The starting design was a 74-residue minibinder set against a fumarylacetoacetase-like C-terminal domain-containing protein from Bilateria. All structures and binding outcomes described here were computed, and none was measured.

Target sequence: MWASSDPRIRGPGPDAQCAVPQHRKGPQSQAVHRSSPTLQQVDWEVELAVVIGKKGKHIKATDAMAHVAGFTVAHDVSARDWQMKRNGKQWLLGKTFDTFCPLGPALVTKDSVADPHNLKICCRVNGEVVQSSNTNQMVFKTEELIAWVSQFVTLYPGDVILTGTPPGVGVFRKPPVFLKKGDEVQCEIEELGIIINKVV

Starting binder: MRDVIPLGADGSNVLGGRIIEVKGLWPDEDFDPADLERRRPTMAIDPPRRLDPSDPRAARQRRVWAAFRRLFLD

Predicted complex (target, then binder):
């Protein structure tokens, strides 16, 4: 199976002028956009994203793939200054406050991916490779992850599970590296494609 | 033959569903190796986003959802 630029598969290419996103607050509450350019440390994270296609709770690992619609690429944008410094190193708050998570370029159906746990995964910033790994390095496979998550929440069609990111995020580099205005981030997973976002 | 649903570059709320992030699923050279034995996954859930009908992204979300329904729900 080949995830490619096949002419029959036409969607907008990755053409995002993406940055720390701005959210409008509403009745179902998204994170309030807060911007502090001198204090905001924005980082990159490429992740395999699993899209749920069938409702379920308490899903056994052996049944888990029946609940999967497919896979896509995620760029899980992180605001490290909230995550590491301001909030006593609270992982979740940094993601919630300024998180933006582009997904794409396409949802590839599960039957179109021979083995989602043997795909090259990489991230490039301004053309330089900053993350490079293979999904076979994941501690838990998709099936186990779905079984674990579904013990706590009911999964619904359209839910997206982000599976974590390989080594190479900017905050743990020496010295630490963060995204700045004008940077271009490419997140790529073999067979799933490439998303490209610009920091604004 | 591949079946795909194009999502678009600005589709962070692809299907109007939740984003469920699970941490602790990759070995990471940036962590103390001793912590890997004690590491537990953590989970964060971003709630569904309802887009204002006038938002240009709302029409795209509806088209993506319609394609999704056709392939997986109908």
């Amino acid at each position: 199976m080949w995830a490619s630029s096949d002419p029959r598969i036409r969607g907008p290419g990755p053409d995002a002028q993406c940055a720390v996103p701005q959210h409008r607050k509403g009745p179902q509450s998204q994170a309030v956009h807060r911007s502090s350019p001198t204090l905001q440390q924005v980082d990159w994270e490429v992740e395999l994203a699993v899209v749920i296609g069938k409702k379920g709770k308490h899903i056994k690992a052996t049944d888990a793939m029946a609940h999967v619609a497919g896979f896509t690429v995620a760029h899980d944008v992180s605001a490290r200054d909230w995550q590491m410094k301001r909030n006593g190193k609270q992982w979740l708050l940094g993601k919630t406050f300024d998180t933006f998570c582009p997904l794409g370029p396409a949802l590839v159906t599960k039957d179109s991916v021979a083995d989602p746990h043997n795909l090259k995964i990489c991230c490039r910033v301004n053309g330089e490779v900053v993350q490079s790994s293979n999904t076979n390095q994941m501690v838990f496979k998709t099936e186990e992850l779905i079984a674990w998550v579904s013990q706590f929440v009911t999964l619904y069609p359209g839910d997206v599970i982000l599976t974590g990111t390989p080594p190479g995020v900017g905050v743990f580099r020496k010295p630490p590296v963060f995204l700045k205005k004008g940077d271009e981030v490419q997140c790529e997973i073999e067979e799933l494609g490439i998303i490209i976002n610009k920091v604004v | 033959m591949r079946d795909v649903i194009p999502l678009g570059a600005d589709g962070s709320n692809v299907l109007g569903g939740r984003i469920i992030e699970v941490k602790g699923l990759w070995p990471d050279e940036d962590f103390d190796p001793a912590d890997l034995e004690r590491r537990r996954p953590t989970m964060a859930i971003d709630p569904p986003r309802r887009l204002d009908p006038s938002d240009p992204r709302a029409a795209r979300q509806r088209r993506v959802w319609a394609a999704f329904r056709r392939l997986f729900l109908d």

The binder's first strand paired with the target backbone from Pro105 to Thr109, and its second with target Val160 and Leu162. Binder Trp26 lay among target Ile121, Met138 and Pro166, while a third strand and a helix covered further nonpolar surface. Each trial was compared with the reference, the best design so far, and its swaps were kept only if it came out ahead.

Trial 1 changed isoleucine 45 to tyrosine and proline 48 to threonine, and the prediction stayed level. The isoleucine had only grazed target Val153, and neither the proline nor the new residues held a steady contact, so there was probably little to lose.

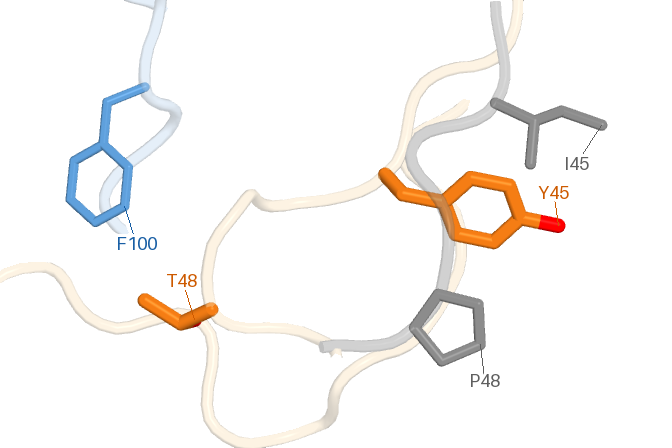
Isoleucine 45 to tyrosine and proline 48 to threonine near target Phe100, with the old binder overlaid on the new pose, old side chains gray, new ones orange and target residues blue. Dashes in these pictures mark polar contacts in a single prediction; a bond that most other predictions lack is treated as absent in the text.

Trial 2 swapped leucine 71 to arginine, which was predicted to strengthen binding and entered the reference. Both side chains merely brushed target Thr109 from the helix. A salt bridge appeared elsewhere, between binder Arg49 and target Asp98, but the contacts did not clearly explain the gain.

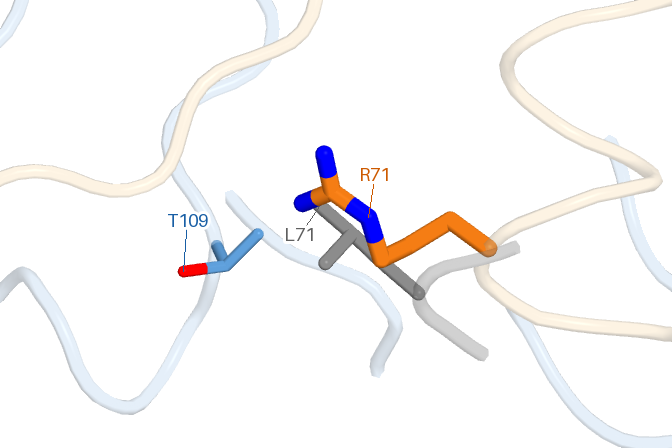
Leucine 71 to arginine beside target Thr109.

In trial 3, aspartate 3 to serine and proline 27 to leucine came out behind in the prediction. Serine preserved the first strand's pairing with target Thr109 but lost a backbone hydrogen bond to target Ser112. In the loop, leucine gained contacts with target Gln137 and Val139, while nearby binder Leu25 lost packing against target Leu145 and Thr163. Either swap could have been responsible.

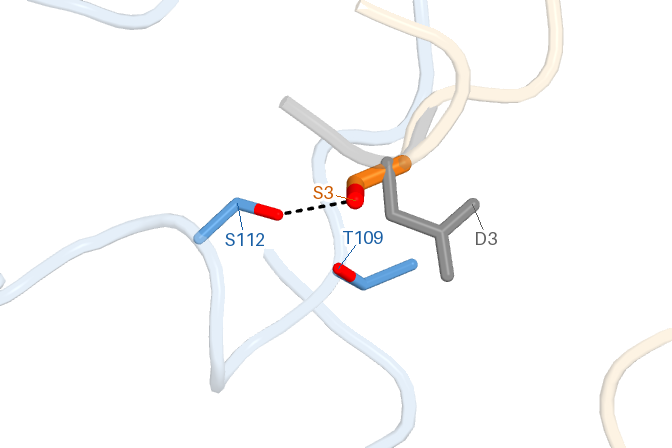
Aspartate 3 to serine with target Thr109 and Ser112.

Trial 4 combined isoleucine 19 to leucine with aspartate 46 to glutamate and tied by the score. On the second strand, leucine still met target Cys101 and Val160 but no longer Leu162. On the third, the longer glutamate rested against target Leu92. Both swaps preserved side-chain character, which may explain the tolerance.

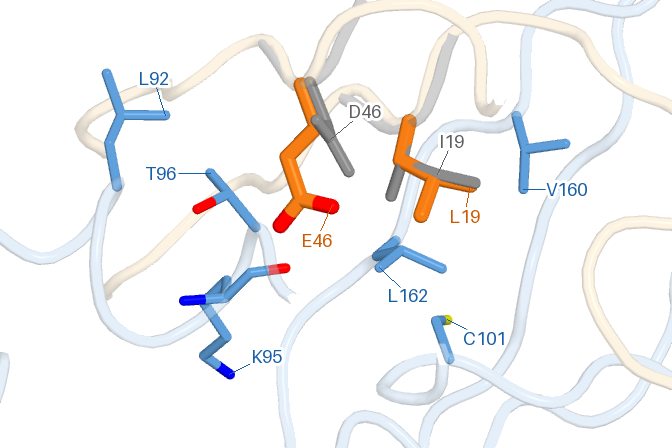
Isoleucine 19 to leucine and aspartate 46 to glutamate among target Leu92, Cys101, Val160 and Leu162.

Trial 5, alanine 9 to glutamate with aspartate 10 to glycine, left predicted binding about the same. These loop positions only skimmed the surface around target Gln30 before and after, suggesting that they contributed little.

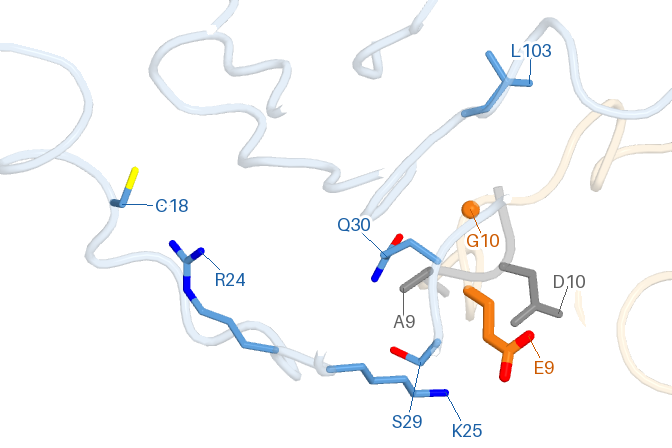
Alanine 9 to glutamate and aspartate 10 to glycine near target Ser29, Gln30 and Leu103.

Trial 6 changed aspartate 3 to glutamine and was inferior by the score. The backbone hydrogen bonds to target Thr109 and Ser112 survived, but packing against Thr109 disappeared, as did binder Arg49's salt bridge. Together with the serine variant, this suggested that aspartate's compact shape or negative charge suited the site, although only this trial isolated the position.

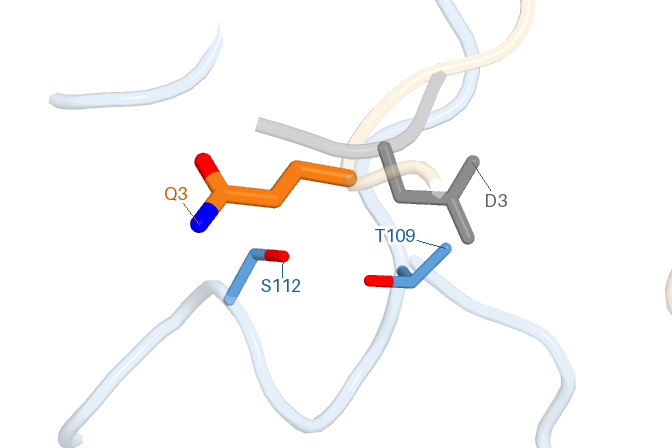
Aspartate 3 to glutamine with target Thr109 and Ser112.

Trial 7 paired asparagine 13 to aspartate with isoleucine 45 to histidine and was predicted to weaken binding. Asparagine had lightly touched target Cys101 and Leu103, and in this reference isoleucine lay against target Val153. Neither replacement held a steady contact. Tyrosine had been tolerated at position 45 without one, so the new charge at position 13 may have mattered, but the swaps were not separated.

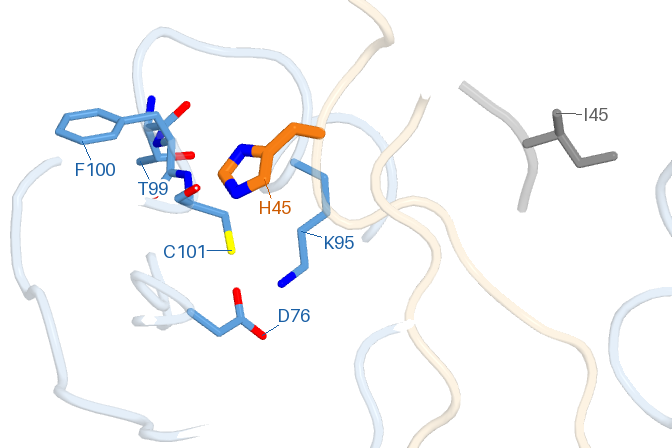
Isoleucine 45 to histidine near target Lys95, Thr99 and Phe100, with the old binder overlaid on the new pose.

In trial 8, arginine 49 to serine made no appreciable difference to the prediction. It removed the loop's salt bridge to target Asp98 and put nothing in its place. Salt bridges often barely repay the cost of drawing charges out of water, and this one appeared dispensable, making it an unlikely explanation for trials 2 and 6.

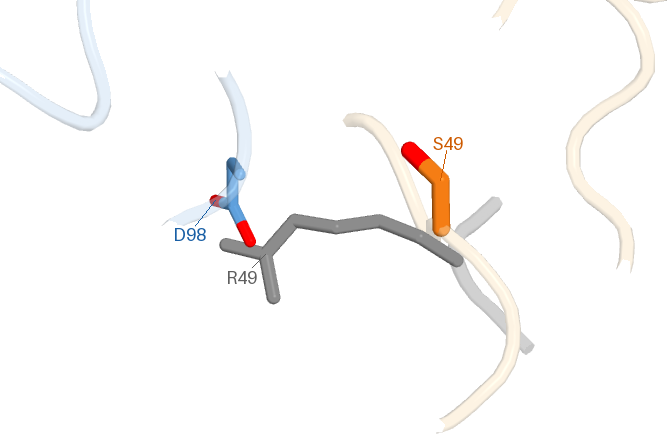
Arginine 49 to serine beside target Asp98.

Trial 9 swapped isoleucine 19 to phenylalanine and finished level by the score. The ring retained contacts with target Cys101, Val160 and Leu162 and also reached Leu103. As with leucine earlier, the patch seemed to accept a different hydrophobic shape without rewarding it.

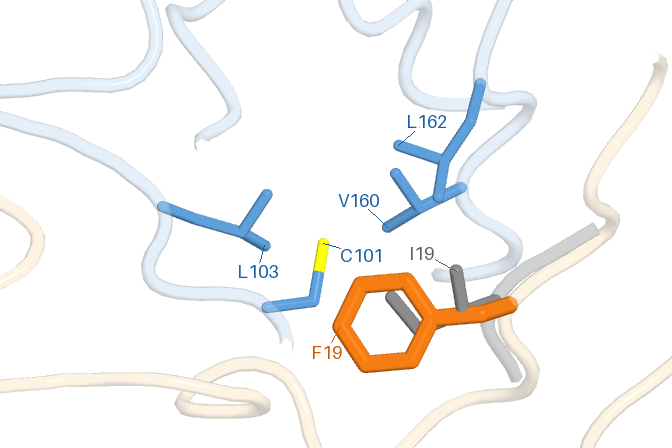
Isoleucine 19 to phenylalanine among target Cys101, Leu103, Val160 and Leu162.

With methionine 43 to proline, trial 10 fell behind in the prediction. Methionine had stretched from the third strand across Trp148, Val149 and Phe152 of a target helix, whereas proline missed the tryptophan. Proline also restricts the backbone and lacks an amide hydrogen, so both lost packing and a poorer strand were plausible causes.

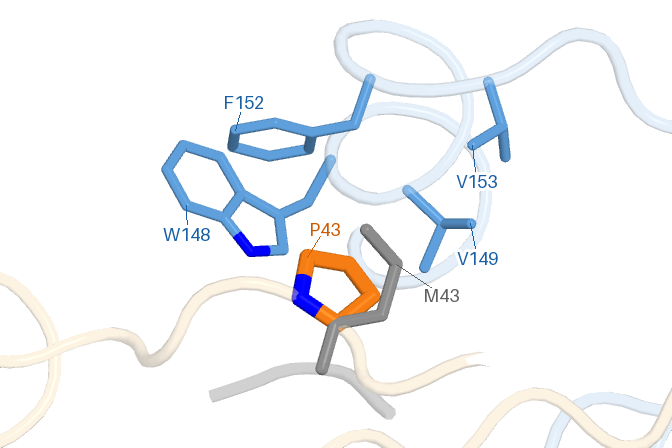
Methionine 43 to proline against target Trp148, Val149, Phe152 and Val153.

Trial 11 changed isoleucine 5 to threonine and leucine 15 to phenylalanine, giving an inferior design by the score. Threonine kept the backbone pairing with target Leu107 but no longer packed against it. Phenylalanine maintained the loop's contact with target Val51 and added Leu103 and Val160. The smaller, more polar strand residue may have been costly, though the bulky ring could also have contributed.

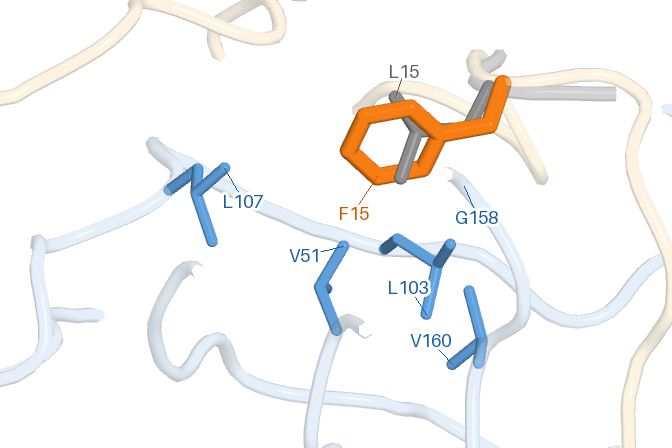
Leucine 15 to phenylalanine near target Val51, Leu103 and Val160.

In trial 12, arginine 2 to lysine and alanine 9 to aspartate left the prediction essentially unchanged. Arginine's hydrogen bond to the backbone of target Glu191 gave way to lysine packing against target Ser112 and Glu191, while aspartate settled against target Gln30. These exchanges apparently had little net value.

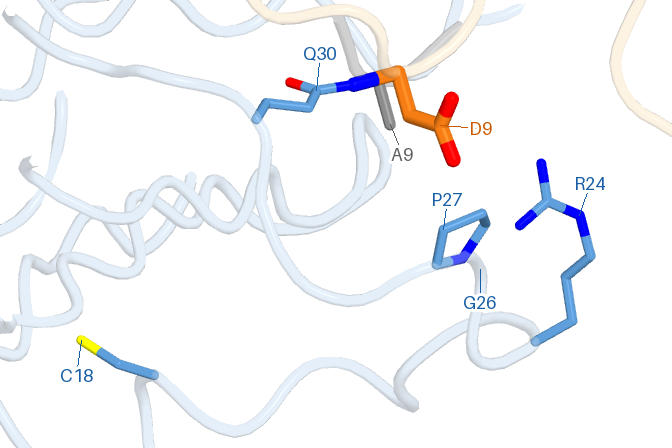
Alanine 9 to aspartate near target Arg24, Pro27 and Gln30.

Trial 13 joined serine 12 to valine with leucine 25 to threonine. It came out ahead in the prediction and became the reference. Where serine had made only glancing contacts, valine formed a backbone hydrogen bond with target Leu103, and binder Asn13 paired with target Cys101. Threonine gave up leucine's packing against target Leu145 but kept its other contacts and added a hydrogen bond to the backbone of target Thr163. Better hydrogen bonding in either loop could have supplied the gain.

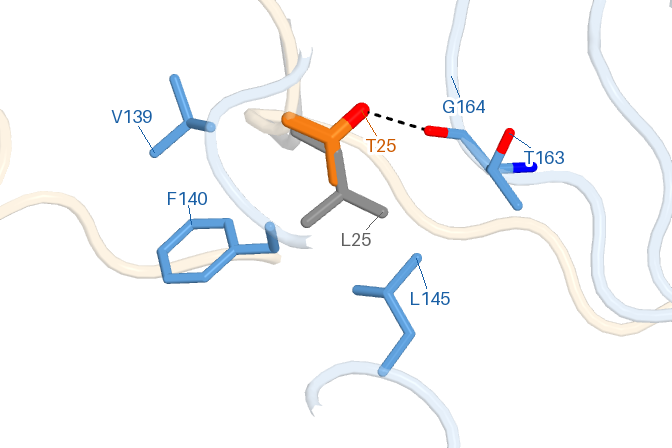
Leucine 25 to threonine among target Val139, Phe140, Leu145 and Thr163.

Trial 14, valine 14 to proline with glutamate 21 to valine, was predicted to strengthen binding, and both swaps were carried forward. Proline lay against target Leu103, where the old residue had made no lasting contact. Glutamate had placed a negative charge near target Asp76, while its replacement nestled against target Trp91 and Lys95. Relief of repulsion by a nonpolar, strand-favoring residue was a plausible benefit, but it could not be separated from proline's effect on the loop.

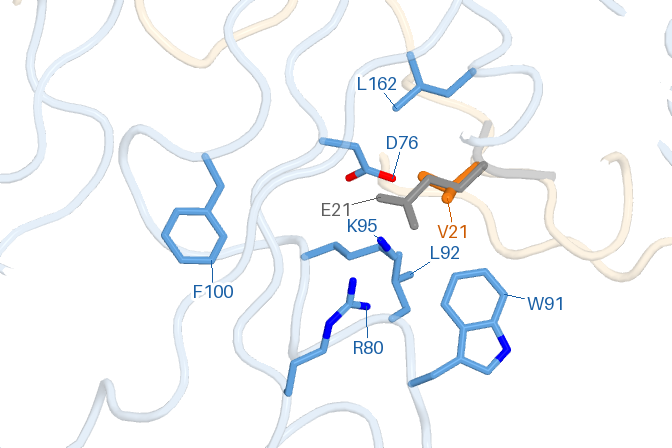
Glutamate 21 to valine near target Asp76, Trp91 and Lys95.

Trial 15 swapped isoleucine 20 to tryptophan and came out behind in the prediction. Tryptophan preserved the strand pairing and the packing against target Val149 and Ile161, and also reached Val153. However, binder Ile45 lost its contact with that same valine, and binder Thr25 stopped packing against target Thr163. The large ring probably crowded its neighbors.

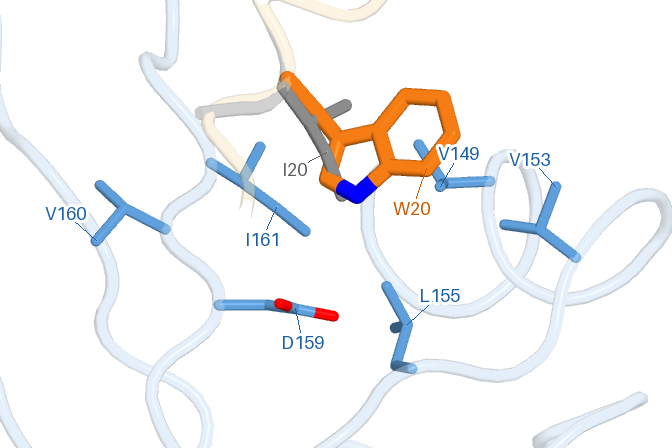
Isoleucine 20 to tryptophan among target Val149, Val153 and Ile161.

Trial 16 changed isoleucine 5 to leucine and valine 21 to isoleucine, and tied with the reference by the score. Unlike threonine earlier, leucine maintained the packing against target Leu107. Isoleucine kept valine's contacts and added target Leu162. Both sites seemed to tolerate a similar aliphatic side chain.

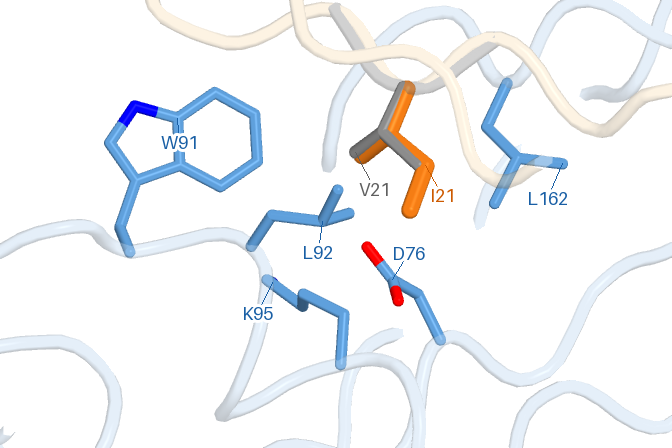
Valine 21 to isoleucine near target Trp91, Lys95 and Leu162.

The best design overall came from trial 14. It carried leucine 71 to arginine, serine 12 to valine, leucine 25 to threonine, valine 14 to proline and glutamate 21 to valine. It was far superior to the start by the score, and its interface was predicted with confidence.

Final binder: MRDVIPLGADGVNPLGGRIIVVKGTWPDEDFDPADLERRRPTMAIDPPRRLDPSDPRAARQRRVWAAFRRRFLD

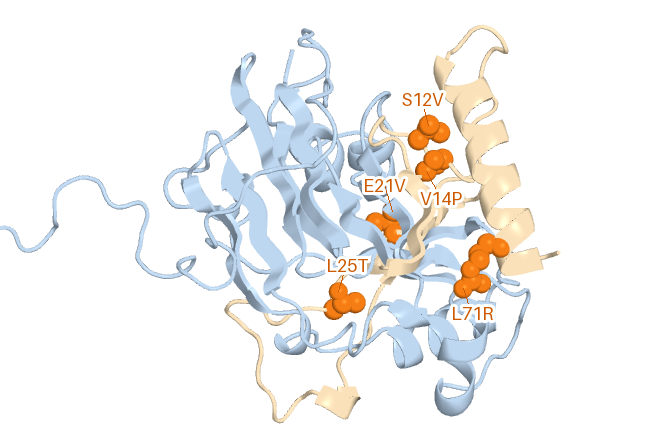
The whole final complex, with the target pale blue, the binder pale orange and side chains that differ from the start as orange spheres.

Against this target, the predictions favored backbone pairing through binder positions 3, 5 and 7 on one strand and 18, 20 and 22 on another. Binder Trp26 and Phe68 packed broadly, and binder Arg18 formed a salt bridge with target Asp159, although none of these three was varied. The preferred side chains were aspartate at 3, isoleucine or leucine at 5, isoleucine at 20 and methionine at 43. Valine at 12 with threonine at 25, and proline at 14 with valine at 21, were favored as pairs, while arginine at 71 helped for no evident reason. Position 19 accepted several hydrophobic shapes, and position 49 did not need its charge.

The predictions argued against glutamine at 3, tryptophan at 20 and proline at 43. Less certainly, because the swaps came in pairs, they also disfavored a small polar residue at 5 and a negative charge at 13 or at 21, the latter beside target Asp76. Extra contacts alone did not reliably improve predicted binding.